User: What is the target, and where does the 63-residue minibinder sit on it?

Target sequence: MFSGEQIVAELTEMGITHIVWLPDSTLGQWESALQDASGMTLVRVCREGEAWAVAMGLELGGAKPLVMIQCTGLFDSGDSLRNALYDYGVPLFAVIGYRNALNPAADDSARTYTEPNLKSWNIEYRLIDSSGKLPELKAHYSTCRQARRPGAVLIAEGRM

Starting binder: MLTLEEVEELAKERFGSNVEVFPLDDEELVVHLNAKDEYIDFIFKRNEKGLYRFVRVYIIPKH

In silico complex, binder last:
Amino acid sequence: MFSGEQIVAELTEMGITHIVWLPDSTLGQWESALQDASGMTLVRVCREGEAWAVAMGLELGGAKPLVMIQCTGLFDSGDSLRNALYDYGVPLFAVIGYRNALNPAADDSARTYTEPNLKSWNIEYRLIDSSGKLPELKAHYSTCRQARRPGAVLIAEGRM
Amino acid sequence: MLTLEEVEELAKERFGSNVEVFPLDDEELVVHLNAKDEYIDFIFKRNEKGLYRFVRVYIIPKH
Repeated sequence: MFSGEQIVAELTEMGITHIVWLPDSTLGQWESALQDASGMTLVRVCREGEAWAVAMGLELGGAKPLVMIQCTGLFDSGDSLRNALYDYGVPLFAVIGYRNALNPAADDSARTYTEPNLKSWNIEYRLIDSSGKLPELKAHYSTCRQARRPGAVLIAEGRM
Repeated sequence: MLTLEEVEELAKERFGSNVEVFPLDDEELVVHLNAKDEYIDFIFKRNEKGLYRFVRVYIIPKH
């Protein structure tokens, strides 16, 4: 749907300084572009709990972090997500690879439970399901930052 | 980048009474958070101008 170069350009306009990244994200096609981007640091972590903790430290230090995971990483975030977003109120933002969102025939529980999971945490999100919607990433990020609230964008994927 | 006072102010504002801020050595400062189920140490490193940046985090499970 989007090239790594397109995503880097959008993140640059948003002023993102750090991408907190899980190695096995379904967004893996972006990795080389994110690694090579000037002005941003790609921070690889091993577990989703680390991602939210690193993002909190970056935010505390005045950086502009963005968590980049796939939907199963959202499920695995569990208690770390609760602590970061609600116990401590850090308005972190995530871009989430939404596996099989464009393949409704797939019997994939990751697709089935991604949006309910976000809703259960009361995380406001936007679904980007076409190439023309990329500007919604920056728009939603800006709205969430101004409101000092957490937020997410789902990047819809097919049979990837 | 932040002064020591800014790190202390932001840490207290964010985490309240659950946080302590103290130097580890001449270069590194710890924001030590006593979270519900774990301890979290945010490590900041000082540059030549005495300004701190976040460099790493440790998550320490409670027993």

Model: The target is a Planctomycetota protein containing a thiamine pyrophosphate enzyme N-terminal TPP-binding domain. Its site combines a largely nonpolar helical stretch from A53 to G61, a patch around Y88 and V90, and a polar group of D79, R82, N83 and D87. All structures and outcomes here are computed predictions, with no experimental check.

User: What happens with R to P at position 14 plus D to E at position 37?

Model: The design ranks lower than the start, which remains the running best. Binder R14 originally hydrogen bonds to the backbone of target G89 and rests on V90, while binder D37 pairs with target R82. The variant has no reliable placement. Proline may disturb the first helix, but the two effects cannot be separated.

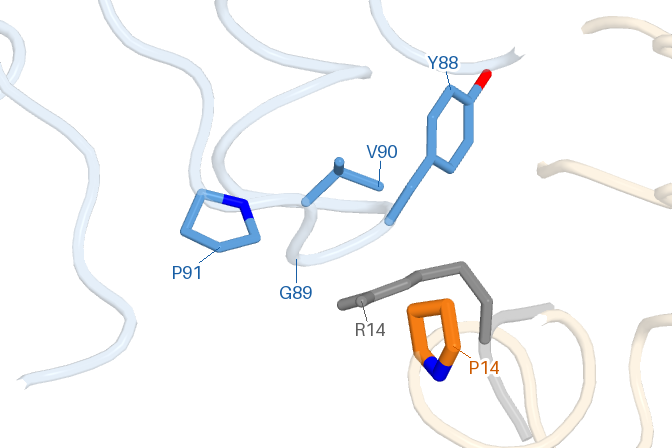
R to P at position 14, with the old side chain gray, the new one orange, and target Y88, G89, V90 and P91 blue. Here and below, any dashes link polar atoms that lie close in one sampled model; some don't hold up in repeat predictions, and the text doesn't count them.

User: And F to V at position 54?

Model: Predicted binding is greatly reduced. Binder F54, on the fourth strand, lies against target V54, G57 and L58. With valine the complex is uncertain, perhaps because a short, branched side chain covers that surface poorly.

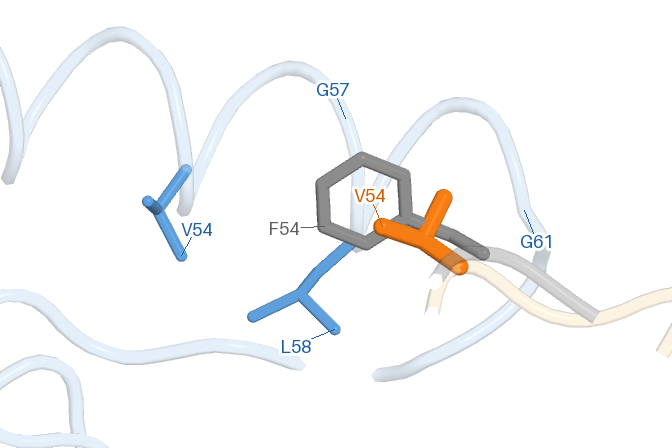
F to V at position 54, beside target V54, G57, L58 and G61.

User: What about F to D at position 54?

Model: This ranks far lower than the start, with no dependable binding arrangement. Aspartate removes the ring and would put a charge against a nonpolar surface, which is probably costly.

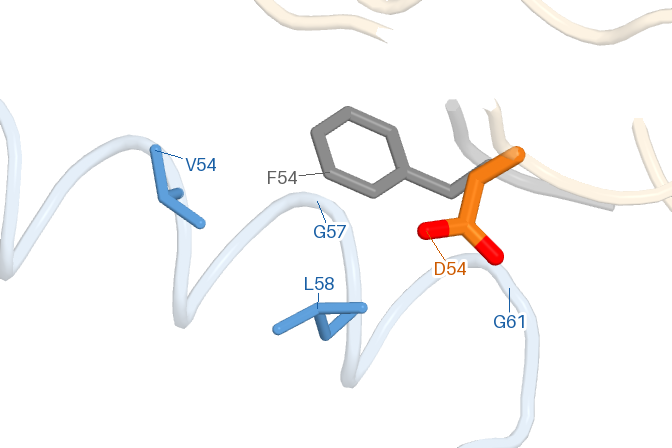
F to D at position 54, beside target V54, G57, L58 and G61.

User: How does L to W at position 10 fare?

Model: Predicted binding is reduced. Binder L10, in the first helix, only grazes target L60. Tryptophan may be too bulky here, though the variant's placement is too uncertain to show a clash.

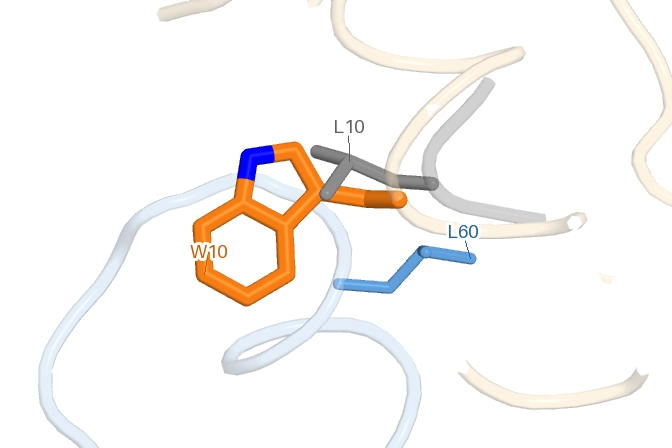
L to W at position 10, near target L60.

User: And L to A at position 33?

Model: It ranks lower, so the start stays the running best. Binder L33, on the second strand, leans on target Y88. Alanine probably cannot reach that ring, and no clear binding arrangement emerges.

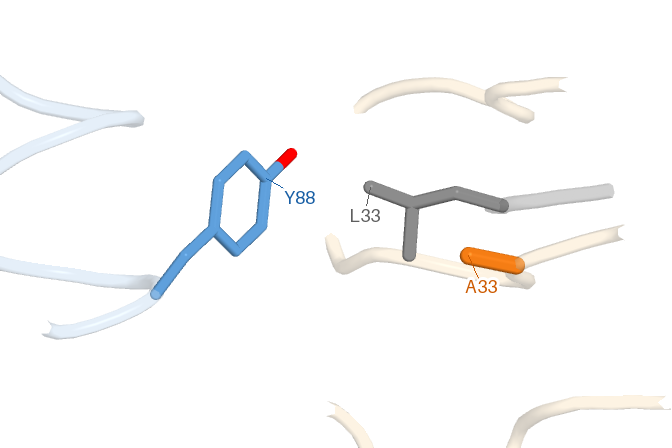
L to A at position 33, near target Y88.

User: What does K to E at position 36 do?

Model: Predicted binding is improved, making this the running best. In this binder loop, lysine puts a positive charge near target R82, whereas glutamate forms a salt bridge with it. That plausibly outweighs the new proximity to acidic target D79 and D87. Binder R14 also gains a hydrogen bond to the backbone of target Y88, while binder A35 eases away from that residue.

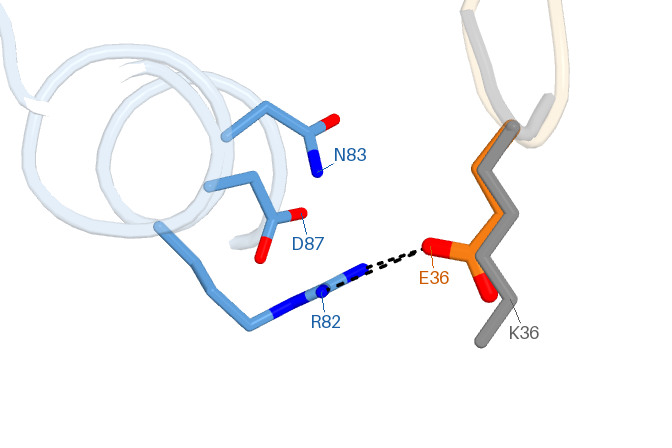
K to E at position 36, with target R82, N83 and D87.

User: What about V to I at position 7?

Model: Predicted binding is essentially unchanged, and valine stays. Valine has no consistent target contact from this helix position, and isoleucine merely brushes target L60. Gains elsewhere, including binder F15 and F42 against target L60, may offset losses that include the salt bridge from binder E36.

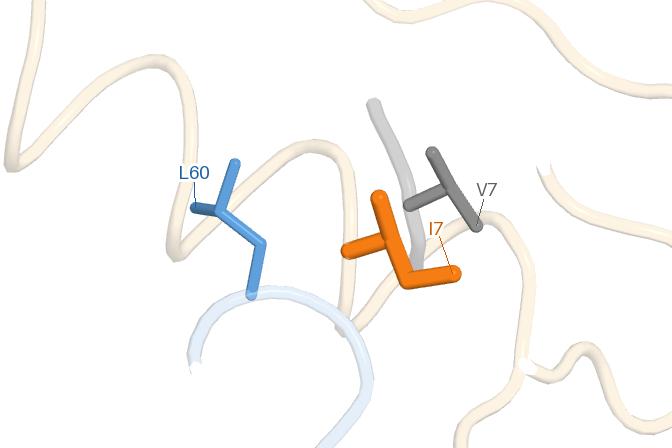
V to I at position 7, near target L60.

User: And E to D at position 36?

Model: The design ranks about level with the running best, which keeps glutamate. Aspartate still pairs with target R82 and still lies near D87, suggesting that charge matters more than length in this setting.

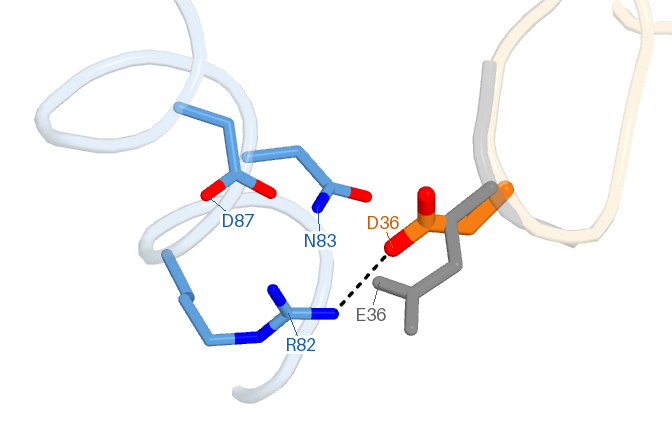
E to D at position 36, with target R82, N83 and D87.

User: How about F to N at position 54?

Model: Predicted binding is sharply reduced. The ring's contacts with the target helix give way to an uncertain complex. Asparagine is neutral, so losing nonpolar bulk seems harmful even without an added charge.

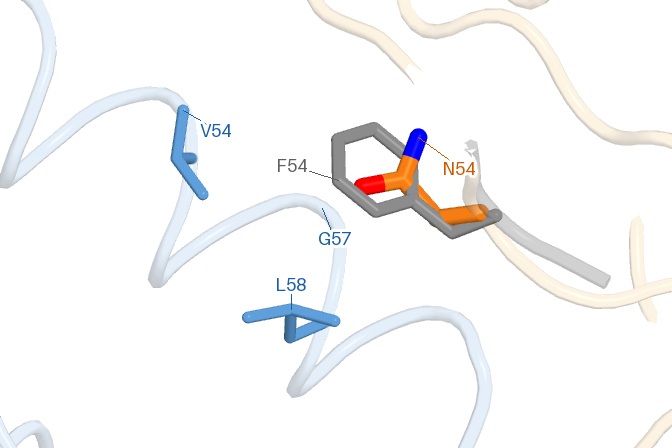
F to N at position 54, beside target V54, G57 and L58.

User: And F to L at position 54?

Model: The ranking is about the same, and phenylalanine stays. Leucine holds on to target G57 and L58 but loses V54. New contacts may compensate: binder I40 meets target A53, binder I59 meets target E50, and binder E36 hydrogen bonds to target N83.

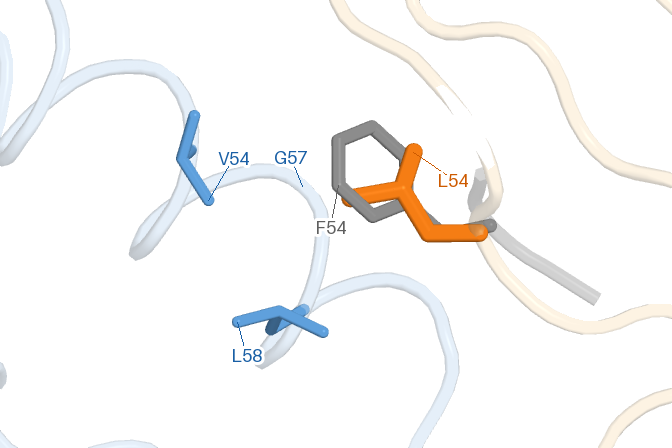
F to L at position 54, beside target V54, G57 and L58.

User: What follows from E to R at position 36?

Model: This design ranks lower. The salt bridge to target R82 disappears, and arginine only skims target Y88. Together with lysine and aspartate, this points to a preference for negative charge here.

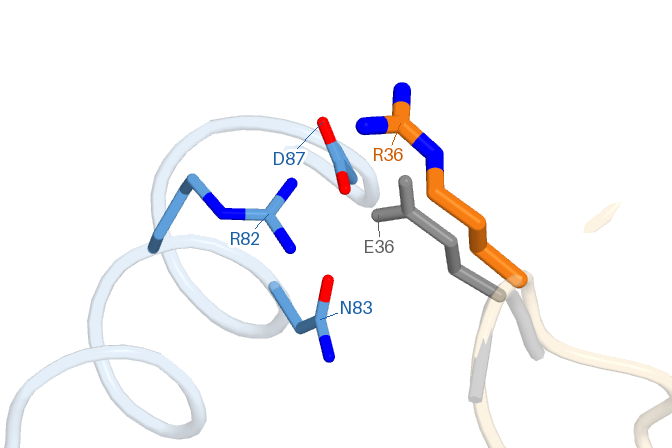
E to R at position 36, with target R82, N83 and D87.

User: What about R to Y at position 14 with A to G at position 35?

Model: The pair ranks higher, and both join binder E36 in the running best. Arginine's hydrogen bonds to the backbone of target Y88 and G89 go, while tyrosine lies against target E59, L60 and V90 and hydrogen bonds to E59. Binder L10 and F15 also settle onto target L60, although binder E36 loses its salt bridge. Loop position 35 hardly reaches target Y88 with either residue. Broader nonpolar contact may explain the gain, but neither substitution can be credited alone.

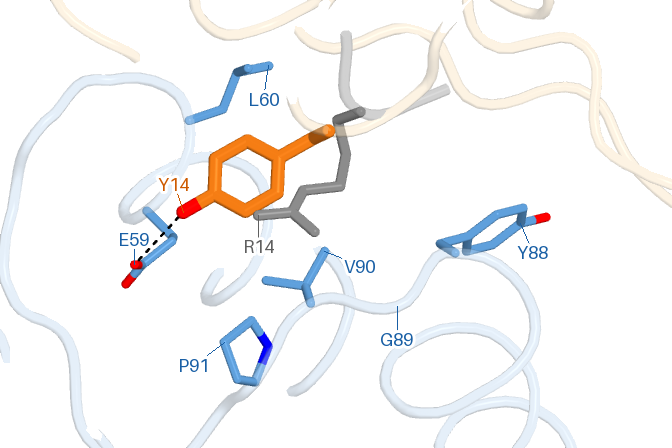
R to Y at position 14, among target E59, L60, Y88, G89, V90 and P91.

User: And V to K at position 31 with E to K at position 38?

Model: Predicted binding is greatly reduced. Binder V31 rests on target L60, whereas lysine hydrogen bonds to its backbone. Binder position 38 trades a hydrogen bond with target Y88 for one with N83 and a salt bridge with D79, but approaches positive R82. That repulsion, or a charge beside nonpolar target L60, could outweigh the new bonds.

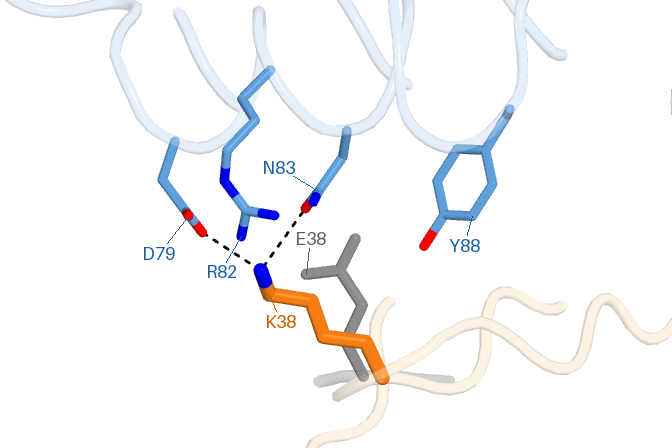
E to K at position 38, with target D79, R82, N83 and Y88.

User: How does F to I at position 54 compare?

Model: It ranks far lower than the running best. Isoleucine keeps target G57 and L58 but loses V54, and binder Y14 parts from target E59 and L60. Leucine makes the same local contacts in an earlier design without penalty, so those alone do not explain the drop. Branching next to the backbone may fit poorly.

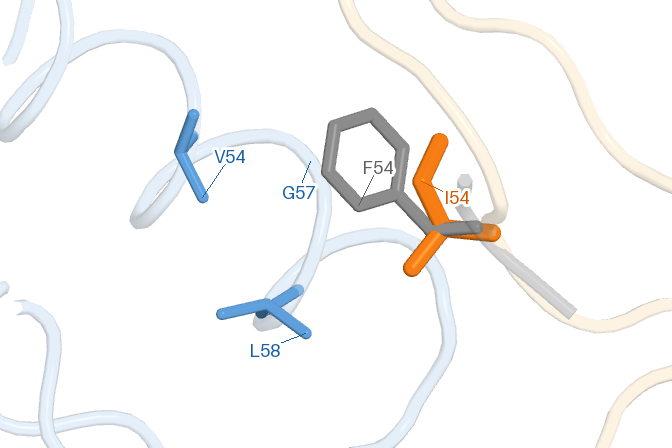
F to I at position 54, beside target V54, G57 and L58.

User: What about F to L at position 44 with F to V at position 54?

Model: Predicted binding is reduced, and neither is kept. Binder F44, on the third strand, covers target L60 and G61, which leucine scarcely reaches. Valine loses target V54, and binder Y14 again leaves target E59 and L60. Shrinking both rings probably thins the nonpolar interface, though their shares are unclear.

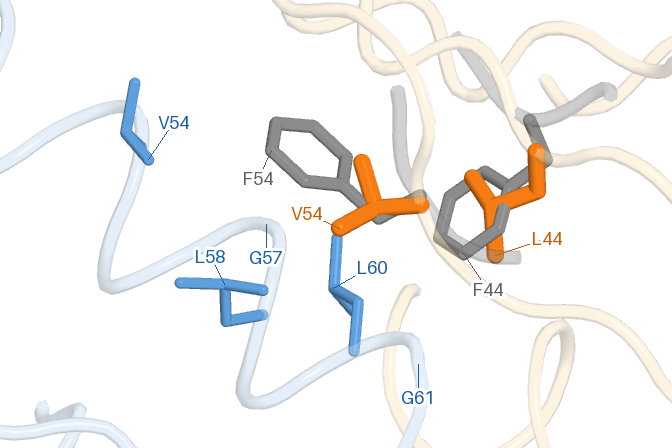
F to L at position 44 and F to V at position 54, with target V54, G57, L58, L60 and G61.

User: And L to R at position 2?

Model: Predicted binding is greatly improved, and this becomes the running best. Leucine in this loop touches only target G61. Arginine lies along target L60, G61 and G62 and hydrogen bonds to the backbone of E59 and L60. Exposed carbonyl oxygens at the end of a helix suit arginine, a likely reason for the gain. Binder M1 adds a backbone hydrogen bond to target G61, while binder Y14 exchanges target E59 for P91.

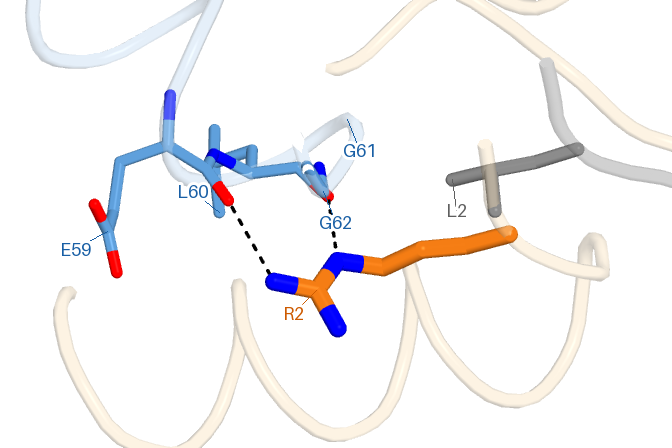
L to R at position 2, with target E59, L60, G61 and G62.

User: What happens with F to Y at position 15 plus E to D at position 36?

Model: The design ranks far lower. Binder F15 contacts target M56, L60 and Y88, but tyrosine retains only Y88. In the running best, binder E36 bonds with target R82 and N83, and aspartate loses both. Aspartate is tolerated earlier, which casts suspicion on the added hydroxyl, but either substitution could contribute here.

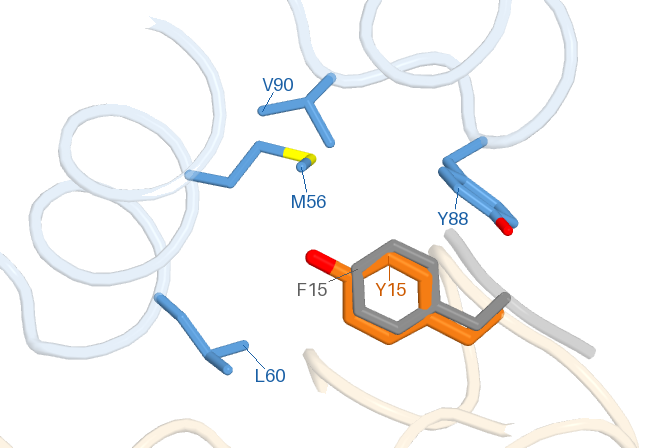
F to Y at position 15, with target M56, L60, Y88 and V90.

User: Which design ranks highest overall?

Model: It carries L to R at position 2, R to Y at position 14, A to G at position 35 and K to E at position 36. It ranks far higher than the start, with a confidently predicted interface.

Its sequence: MRTLEEVEELAKEYFGSNVEVFPLDDEELVVHLNGEDEYIDFIFKRNEKGLYRFVRVYIIPKH

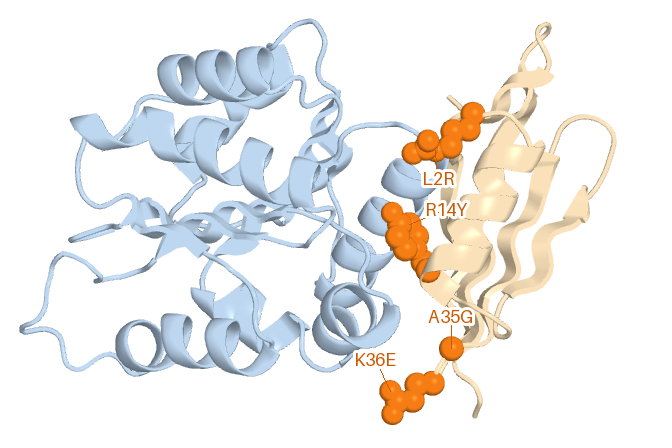
The whole final complex, with the target pale blue, the binder pale orange, and side chains that differ from the start as orange spheres.

User: What does this target want from a binder?

Model: The predictions favor broad nonpolar cover of the target helix from A53 to G61, supplied by binder F42, F44 and F54, with V57 and I59 alongside. Binder position 54 suits phenylalanine or leucine. Binder L10, Y14, F15 and L33 extend that cover across target L60, Y88 and V90.

At the edges, they favor arginine at binder position 2, bonding to the target backbone where the helix ends, and an acidic residue at position 36, facing target R82.

They disfavor valine, isoleucine or small polar residues at binder position 54, positive charge at 36, tryptophan at 10 and alanine at 33. Proline at 14, tyrosine at 15, lysines at 31 and 38, and leucine at 44 also look unfavorable, though that evidence comes only from paired substitutions.